# Designing a nanobody against an archaeal SUMO-like protein

The target is a Rad60/SUMO-like domain-containing protein from Archaea.

Target sequence: MMIQVEDSRTGKLIKLDVKEHHKIERIVDIILKHMGLLQENRSYTLVLDGKELNPQLTIEDCIHKMGLKENDKLTLWARVVGGAW

Starting nanobody, numbered sequentially rather than by an antibody scheme: QVQLVESGGALVQPGGSLRLSCAASGFTLSLGDTRWYRQAPGKEREWVAAIRGRDGSTTYEDSVKGRFTISRDDARNTVYLQMNSLKPEDTAVYYCAAEVVIIDLDTGRRSSYEHWGQGTQVTVSS

This is the structural model for those sequences.
Amino acid sequence: MMIQVEDSRTGKLIKLDVKEHHKIERIVDIILKHMGLLQENRSYTLVLDGKELNPQLTIEDCIHKMGLKENDKLTLWARVVGGAW
Amino acid sequence: QVQLVESGGALVQPGGSLRLSCAASGFTLSLGDTRWYRQAPGKEREWVAAIRGRDGSTTYEDSVKGRFTISRDDARNTVYLQMNSLKPEDTAVYYCAAEVVIIDLDTGRRSSYEHWGQGTQVTVSS
Repeated sequence: MMIQVEDSRTGKLIKLDVKEHHKIERIVDIILKHMGLLQENRSYTLVLDGKELNPQLTIEDCIHKMGLKENDKLTLWARVVGGAW
Repeated sequence: QVQLVESGGALVQPGGSLRLSCAASGFTLSLGDTRWYRQAPGKEREWVAAIRGRDGSTTYEDSVKGRFTISRDDARNTVYLQMNSLKPEDTAVYYCAAEVVIIDLDTGRRSSYEHWGQGTQVTVSS
């Protein structure tokens, strides 16, 4: 399944091939690795249609519960350090 | 909806200058390599210049070194070809080709495919 993630800070767009078992936290980790953000002291979240995605959700959860579909665009946002998860 | 659109081609006198643009939408140019090619009438398409993704390093075909400069504006998601000291033999359709990068989440490895623009005509004639 193809999805896209836009970094809200830079507008850079990354295309990802994901499987239903993949968790949102894995997607964030891979994006940070490829964008060179792993060494920043910040946490990040993904947003679909203005809704923050729980890092423990799978792609399957997002399809059935959040309306995620093929080629949808998610947005990557930096969280304030020490904020709630 | 990957798009790559060249612009800036024109008729120009020998010794003149032009700046070509290659604007991308639906993917980020700086994640992969971008190359300019050209094709003169009756000839095979030839490579002209390249700019590498993350490190921004540039390479040029020998006949354009010192005259042409490839550059990238990340904020505009656009690659440029500055062409100076133009000669009649530079007359061609100029094509932009870019890597569209896809990340496989199972392996964490990238894959890519090359997407081509439609071309822009450059004519160098008195």

All structures and binding outcomes here are computer predictions, not measurements.

## The CDR loops and the target's strands

What happens when the binder's CDR3 loop takes two changes, Ile102 to Val and Leu105 to Lys?

Result: The variant is predicted to bind worse. In the starting design, our first baseline, Ile102 rests on target Met2 and Lys15, while Leu105 nestles among target Leu16, Val18, His22, Ile27 and Ile30. Burying a charged lysine in that largely hydrophobic pocket is probably costly, but the variant cannot be placed reliably, and either change could contribute.

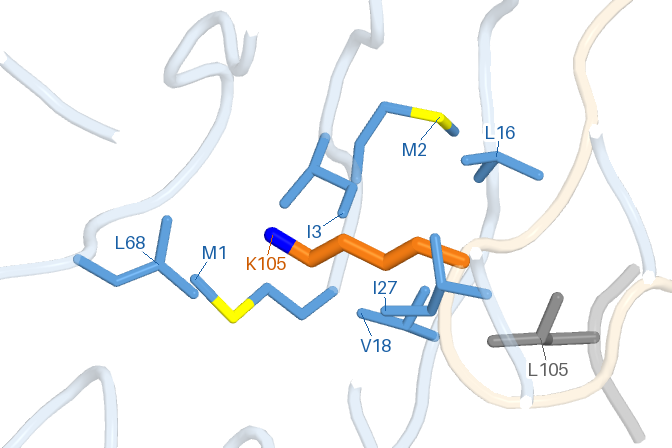
Binder Leu105 to Lys is overlaid on the baseline pose, with the old side chain gray, the new one orange and target residues, including Leu16, Val18 and Ile27, blue. Throughout, dashed lines are the polar contacts of just the one model drawn; the text counts only contacts that most of the models share.

What about Phe27 to Met, in the binder's CDR1?

Result: Predicted affinity decreases. Phe27 only grazes target Leu13 and Lys15, yet with methionine no dependable binding arrangement emerges. Such light contacts do not explain the loss.

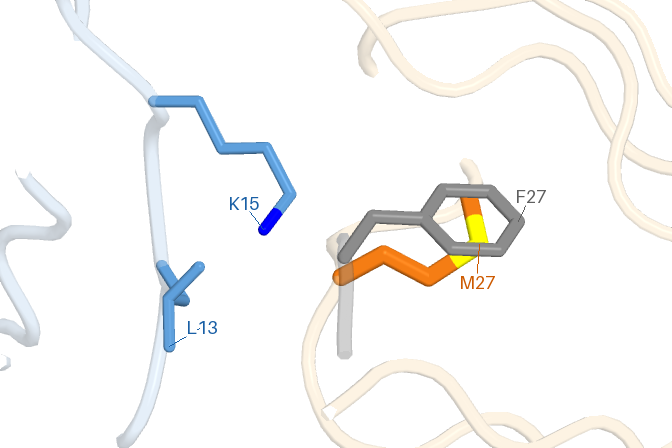
Binder Phe27 to Met is shown beside target Leu13 and Lys15.

How does the binder fare with Phe27 to His and Ile103 to Val?

Result: It is a poorer predicted binder. In the baseline, Ile103 of CDR3 pairs its backbone with target Lys15 and Asp17 and lays its side chain against target Ile14, Leu16 and His34. A shorter valine may cover that surface less well, though the new geometry is uncertain and the histidine may also matter.

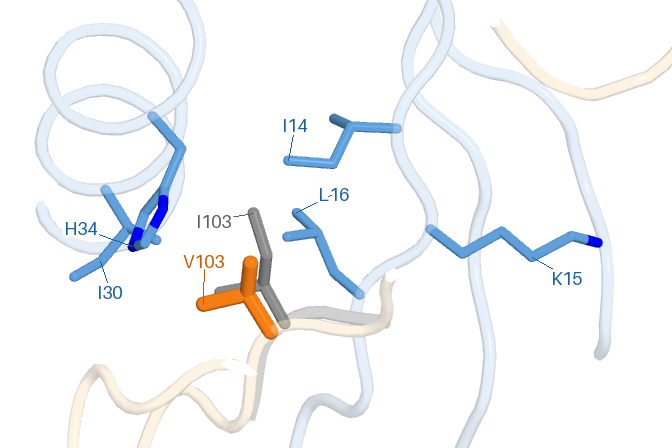
Binder Ile103 to Val appears among target Ile14, Lys15, Leu16, Ile30 and His34.

What if the binder's CDR3 gains one acid and loses another, through Ile102 to Glu and Asp106 to Gln?

Result: The pair is predicted to destabilize the complex. Glutamate puts a charge where isoleucine meets target Met2 and Lys15, and neutral glutamine cannot reproduce the salt bridge from binder Asp106 to target Lys19. Either could hurt, and there is no trustworthy structure to tell them apart.

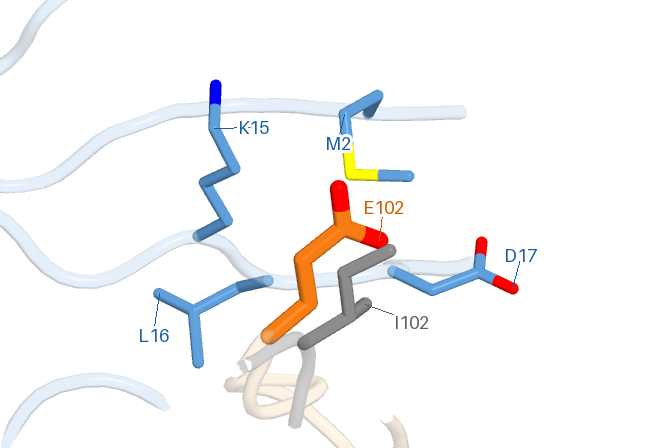
Binder Ile102 to Glu is overlaid on the baseline pose near target Met2, Lys15 and Asp17.

What does Arg54 to Ser do in the binder's CDR2?

Result: Predicted affinity is essentially unchanged, and the baseline stays. Neither side chain keeps a lasting contact with the target. A hydrogen bond appears between the binder's Leu105 backbone and target Arg26, without evident benefit.

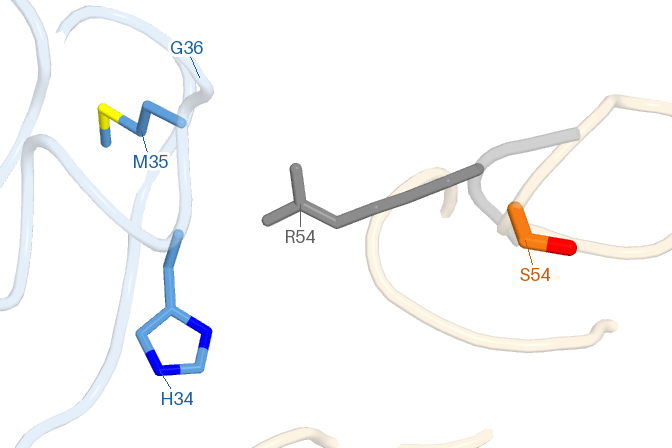
Binder Arg54 to Ser is shown with target His34, Met35 and Gly36.

How about Ser30 to Arg in the binder's CDR1, with Asp106 to Ser in CDR3?

Result: This variant is predicted to bind worse. Ser30 sits lightly against target Lys12, where an arginine could meet charge repulsion. Replacing Asp106, which bonds to target Lys19 and His22, again removes an acid. Both explanations are inferences, since the variant's position on the target is unresolved.

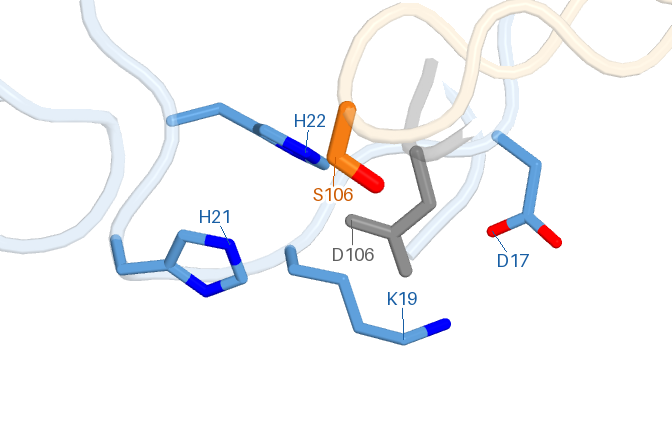
Binder Asp106 to Ser is overlaid on the baseline pose beside target Lys19, His21 and His22.

## The hydrophobic pocket

What follows from Leu105 to Val and Glu114 to Leu, both in the binder's CDR3?

Result: Predicted affinity increases greatly, and this variant becomes the baseline. Val105 keeps the backbone pairing with target Asp17 and the contacts with target Leu16, Val18, His22 and Ile27. In this structure it loses target Ile30 but leans on Asp17, and its backbone bonds to target Arg26. Next door, binder Asp106 now packs against target His22.

Valine is compact and favors an extended backbone, so it may seat the loop more comfortably along the target's strand. Binder position 114 has no persistent target contact before or after, but an indirect effect is possible, so the credit belongs to the pair.

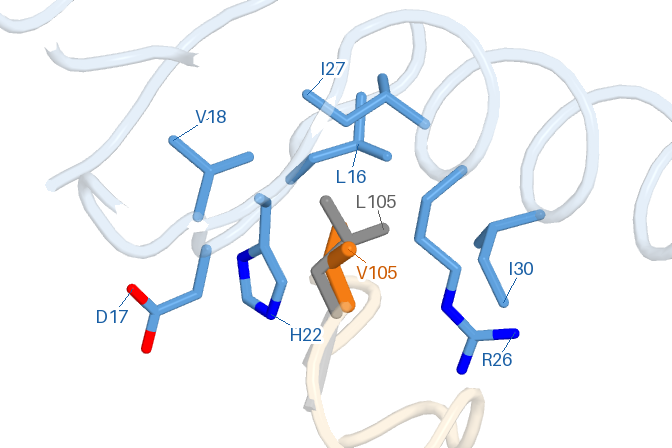
Binder Leu105 to Val is shown among target Leu16, Asp17, Val18, His22, Arg26, Ile27 and Ile30.

## The strand around target Lys15

What does Gly26 to Leu do in the binder's CDR1?

Result: It makes a far poorer predicted binder. The Gly26 backbone hydrogen bonds to target Lys15, and the leucine variant has no well-defined placement. Glycine may allow a close approach or a backbone bend that a bulky residue cannot.

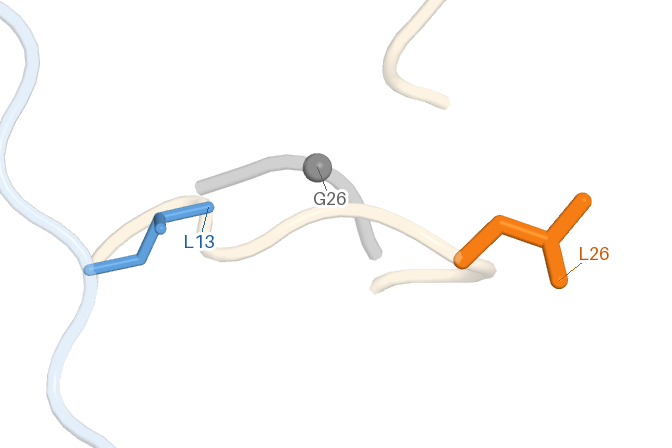
Binder Gly26 to Leu is overlaid on the baseline pose next to target Leu13.

And Thr28 to Gln, in the same binder loop?

Result: Predicted affinity decreases. Like threonine, glutamine lies against target Lys12 and hydrogen bonds to the backbone of target Leu13. However, the bond from binder Gly26 to target Lys15 disappears, suggesting that the longer side chain shifts the loop.

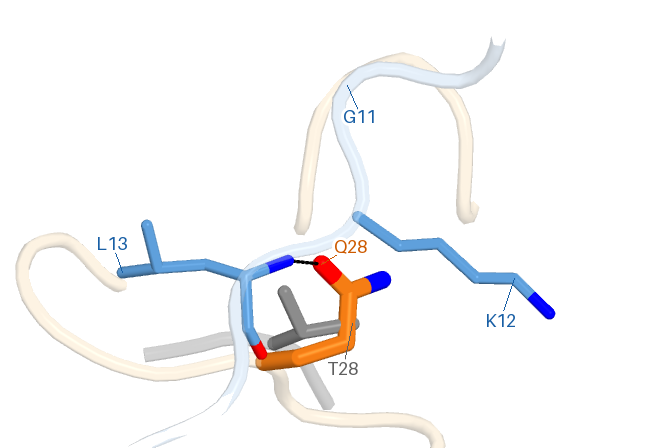
Binder Thr28 to Gln appears with target Gly11, Lys12 and Leu13.

What happens with two larger residues in the binder's CDR3, Val100 to Leu and Gly108 to Asn?

Result: They are predicted to destabilize the complex severely. In the baseline, Val100 rests against target Lys15, and the Gly108 backbone bonds to target His34. Extra bulk could disturb either contact, but the modelled complex is too uncertain to show which.

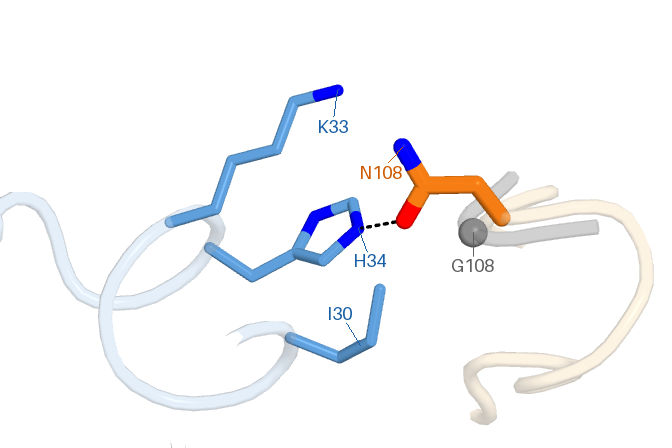
Binder Gly108 to Asn is shown near target Ile30, Lys33 and His34.

What if the binder instead takes Val100 to Ala, along with Ser30 to Asp?

Result: The variant is predicted to bind far worse. Aspartate might be expected to suit nearby target Lys12, while alanine offers less surface to target Lys15. No reliable structure emerges. Both variants that replace binder Val100 fare badly, hinting that its size matters, although neither changes it alone.

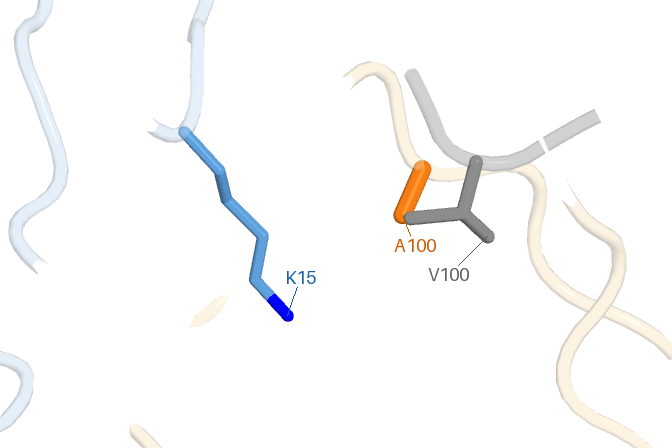
Binder Val100 to Ala is shown beside target Lys15.

## The polar rim and the helix

How does the binder respond to Asp104 to Asn and Asp106 to Glu in CDR3?

Result: It is predicted to bind better, and both changes join the baseline. Position 104 only brushes target Asp17 either way, but asparagine may relieve repulsion between the acids. Glu106 keeps the hydrogen bond and packing with target His22 and adds a bond to target His21, while the contact with target Lys19, salt bridge included, drops out. Binder Val105 also stops leaning on target Asp17.

The salt bridge thus appears dispensable here, perhaps because the longer glutamate reaches another partner. Neither change is tested separately.

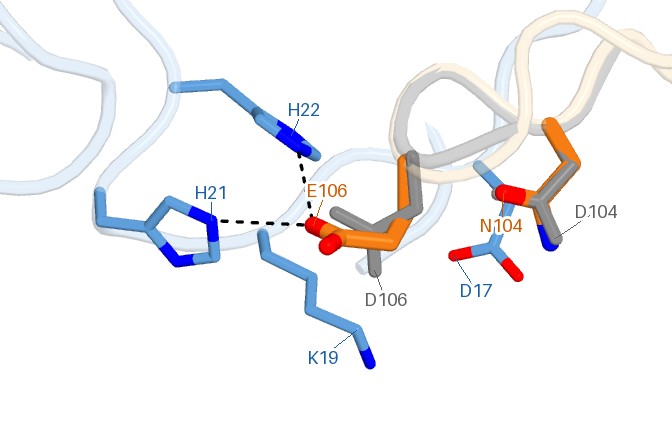
Binder Asp104 to Asn and Asp106 to Glu appear with target Asp17, Lys19, His21 and His22.

What about two glutamines in the binder's CDR3, Val101 to Gln and Gly108 to Gln?

Result: This is a poorer predicted binder. Position 101 still just skims target Lys15. Gln108 keeps the backbone bond to target His34, and adds packing on target Ile30 and a hydrogen bond to target Lys33. Elsewhere, the binder loses backbone bonds from Gly26 to target Lys15 and from Val105 to target Arg26. The local gains may come at the expense of the overall fit.

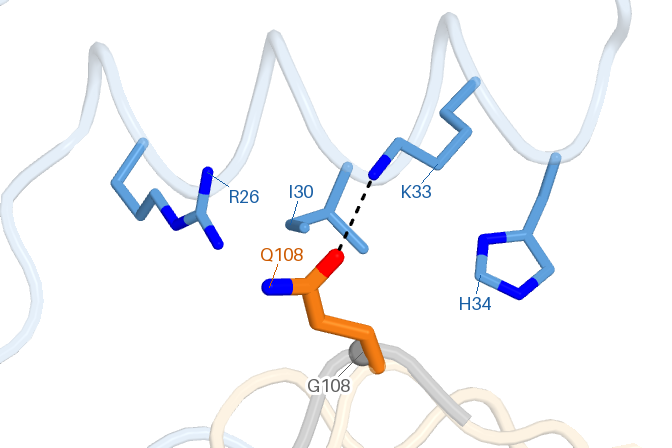
Binder Gly108 to Gln is shown along target Arg26, Ile30, Lys33 and His34.

## CDR1 and the pocket

What does binder Phe27 to Met do on the current baseline?

Result: It is predicted to stabilize the complex and is carried forward. Methionine, like phenylalanine, makes only glancing contact with target Leu13 and Lys15, so the contacts offer no explanation. The same change lowers predicted affinity in the starting design, which suggests that its effect depends on the CDR3 changes made since.

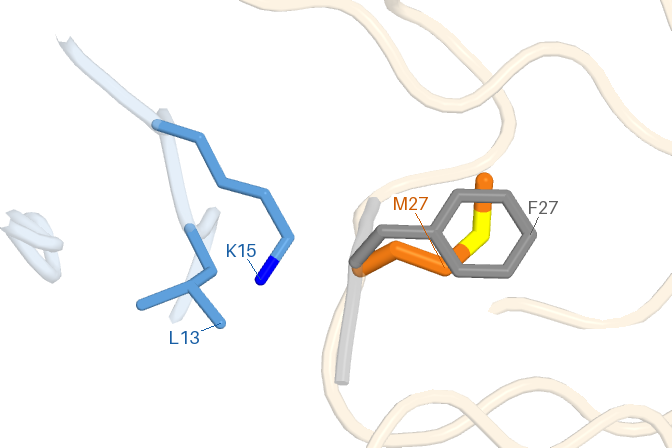
Binder Phe27 to Met appears next to target Leu13 and Lys15.

How do Ser30 to Phe and Val105 to Ile affect the binder?

Result: Predicted affinity decreases sharply. Phe30 now presses on target Lys12, which serine hardly reaches. Ile105 retains all of valine's contacts, which in this baseline include target Ile30, and adds packing against target Asp17. The contacts do not account for the drop, though either larger residue might introduce strain.

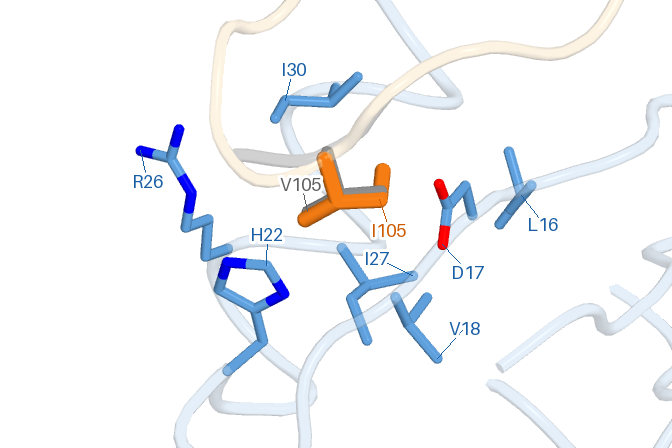
Binder Val105 to Ile is shown among target Leu16, Asp17, Val18, His22, Ile27 and Ile30.

What about binder Val105 to Tyr on its own?

Result: The variant is predicted to bind far worse. Valine fits between the target's strand and helix, whereas the tyrosine variant finds no convincing placement. Its large ring and polar hydroxyl are probably more than the pocket can accommodate.

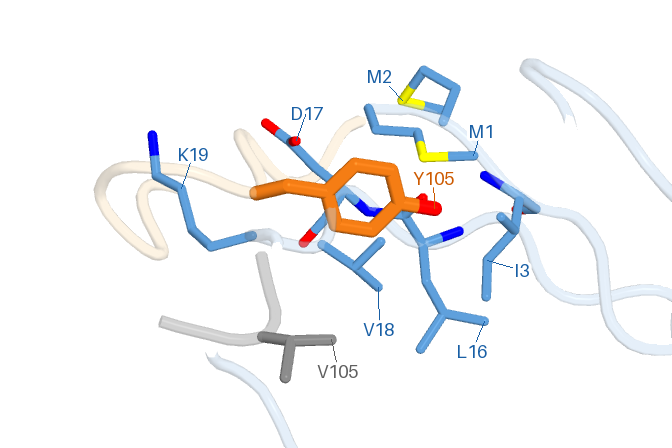
Binder Val105 to Tyr is overlaid on the baseline pose near target Met2, Leu16, Asp17 and Val18.

## The whole interface

The best design carries Phe27 to Met, Asp104 to Asn, Leu105 to Val, Asp106 to Glu and Glu114 to Leu. It is predicted to bind far better than the start, and its interface is modelled with confidence.

Final sequence: QVQLVESGGALVQPGGSLRLSCAASGMTLSLGDTRWYRQAPGKEREWVAAIRGRDGSTTYEDSVKGRFTISRDDARNTVYLQMNSLKPEDTAVYYCAAEVVIINVETGRRSSYLHWGQGTQVTVSS

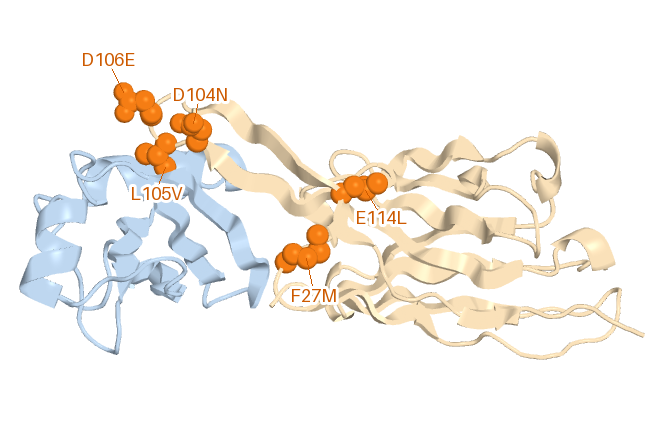
The final complex shows the target in pale blue and the binder in pale orange, with side chains that differ from the start as orange spheres.

The predictions favor a CDR3 that pairs its backbone with target Lys15 and Asp17 through binder positions 103 and 105. Moderately sized hydrophobic side chains accompany that pairing: Val100 on target Lys15, Ile102 on target Met2, Ile103 on target Ile14 and His34, and Val105 in the pocket. At the rim, the favored binder combination is a neutral Asn104 with Glu106, which in the final structure bonds to target His21 and His22 and also rests against target Lys19.

In CDR1, the predictions favor keeping Gly26 and Thr28 for their hydrogen bonds to the target's strand, while the unchanged binder Leu31 covers target Ile14. Binder Met27 is favored only alongside the revised CDR3.

The clearest things to avoid in the binder are leucine at 26, glutamine at 28 and tyrosine at 105. Paired changes also argue, less directly, against lysine or isoleucine at 105, losing the acid at 106, and replacing Ser30, Val100, Ile102, Ile103 or Gly108. Overall, the predictions favor compact side chains that preserve the backbone hydrogen bonds over larger ones that simply add contact.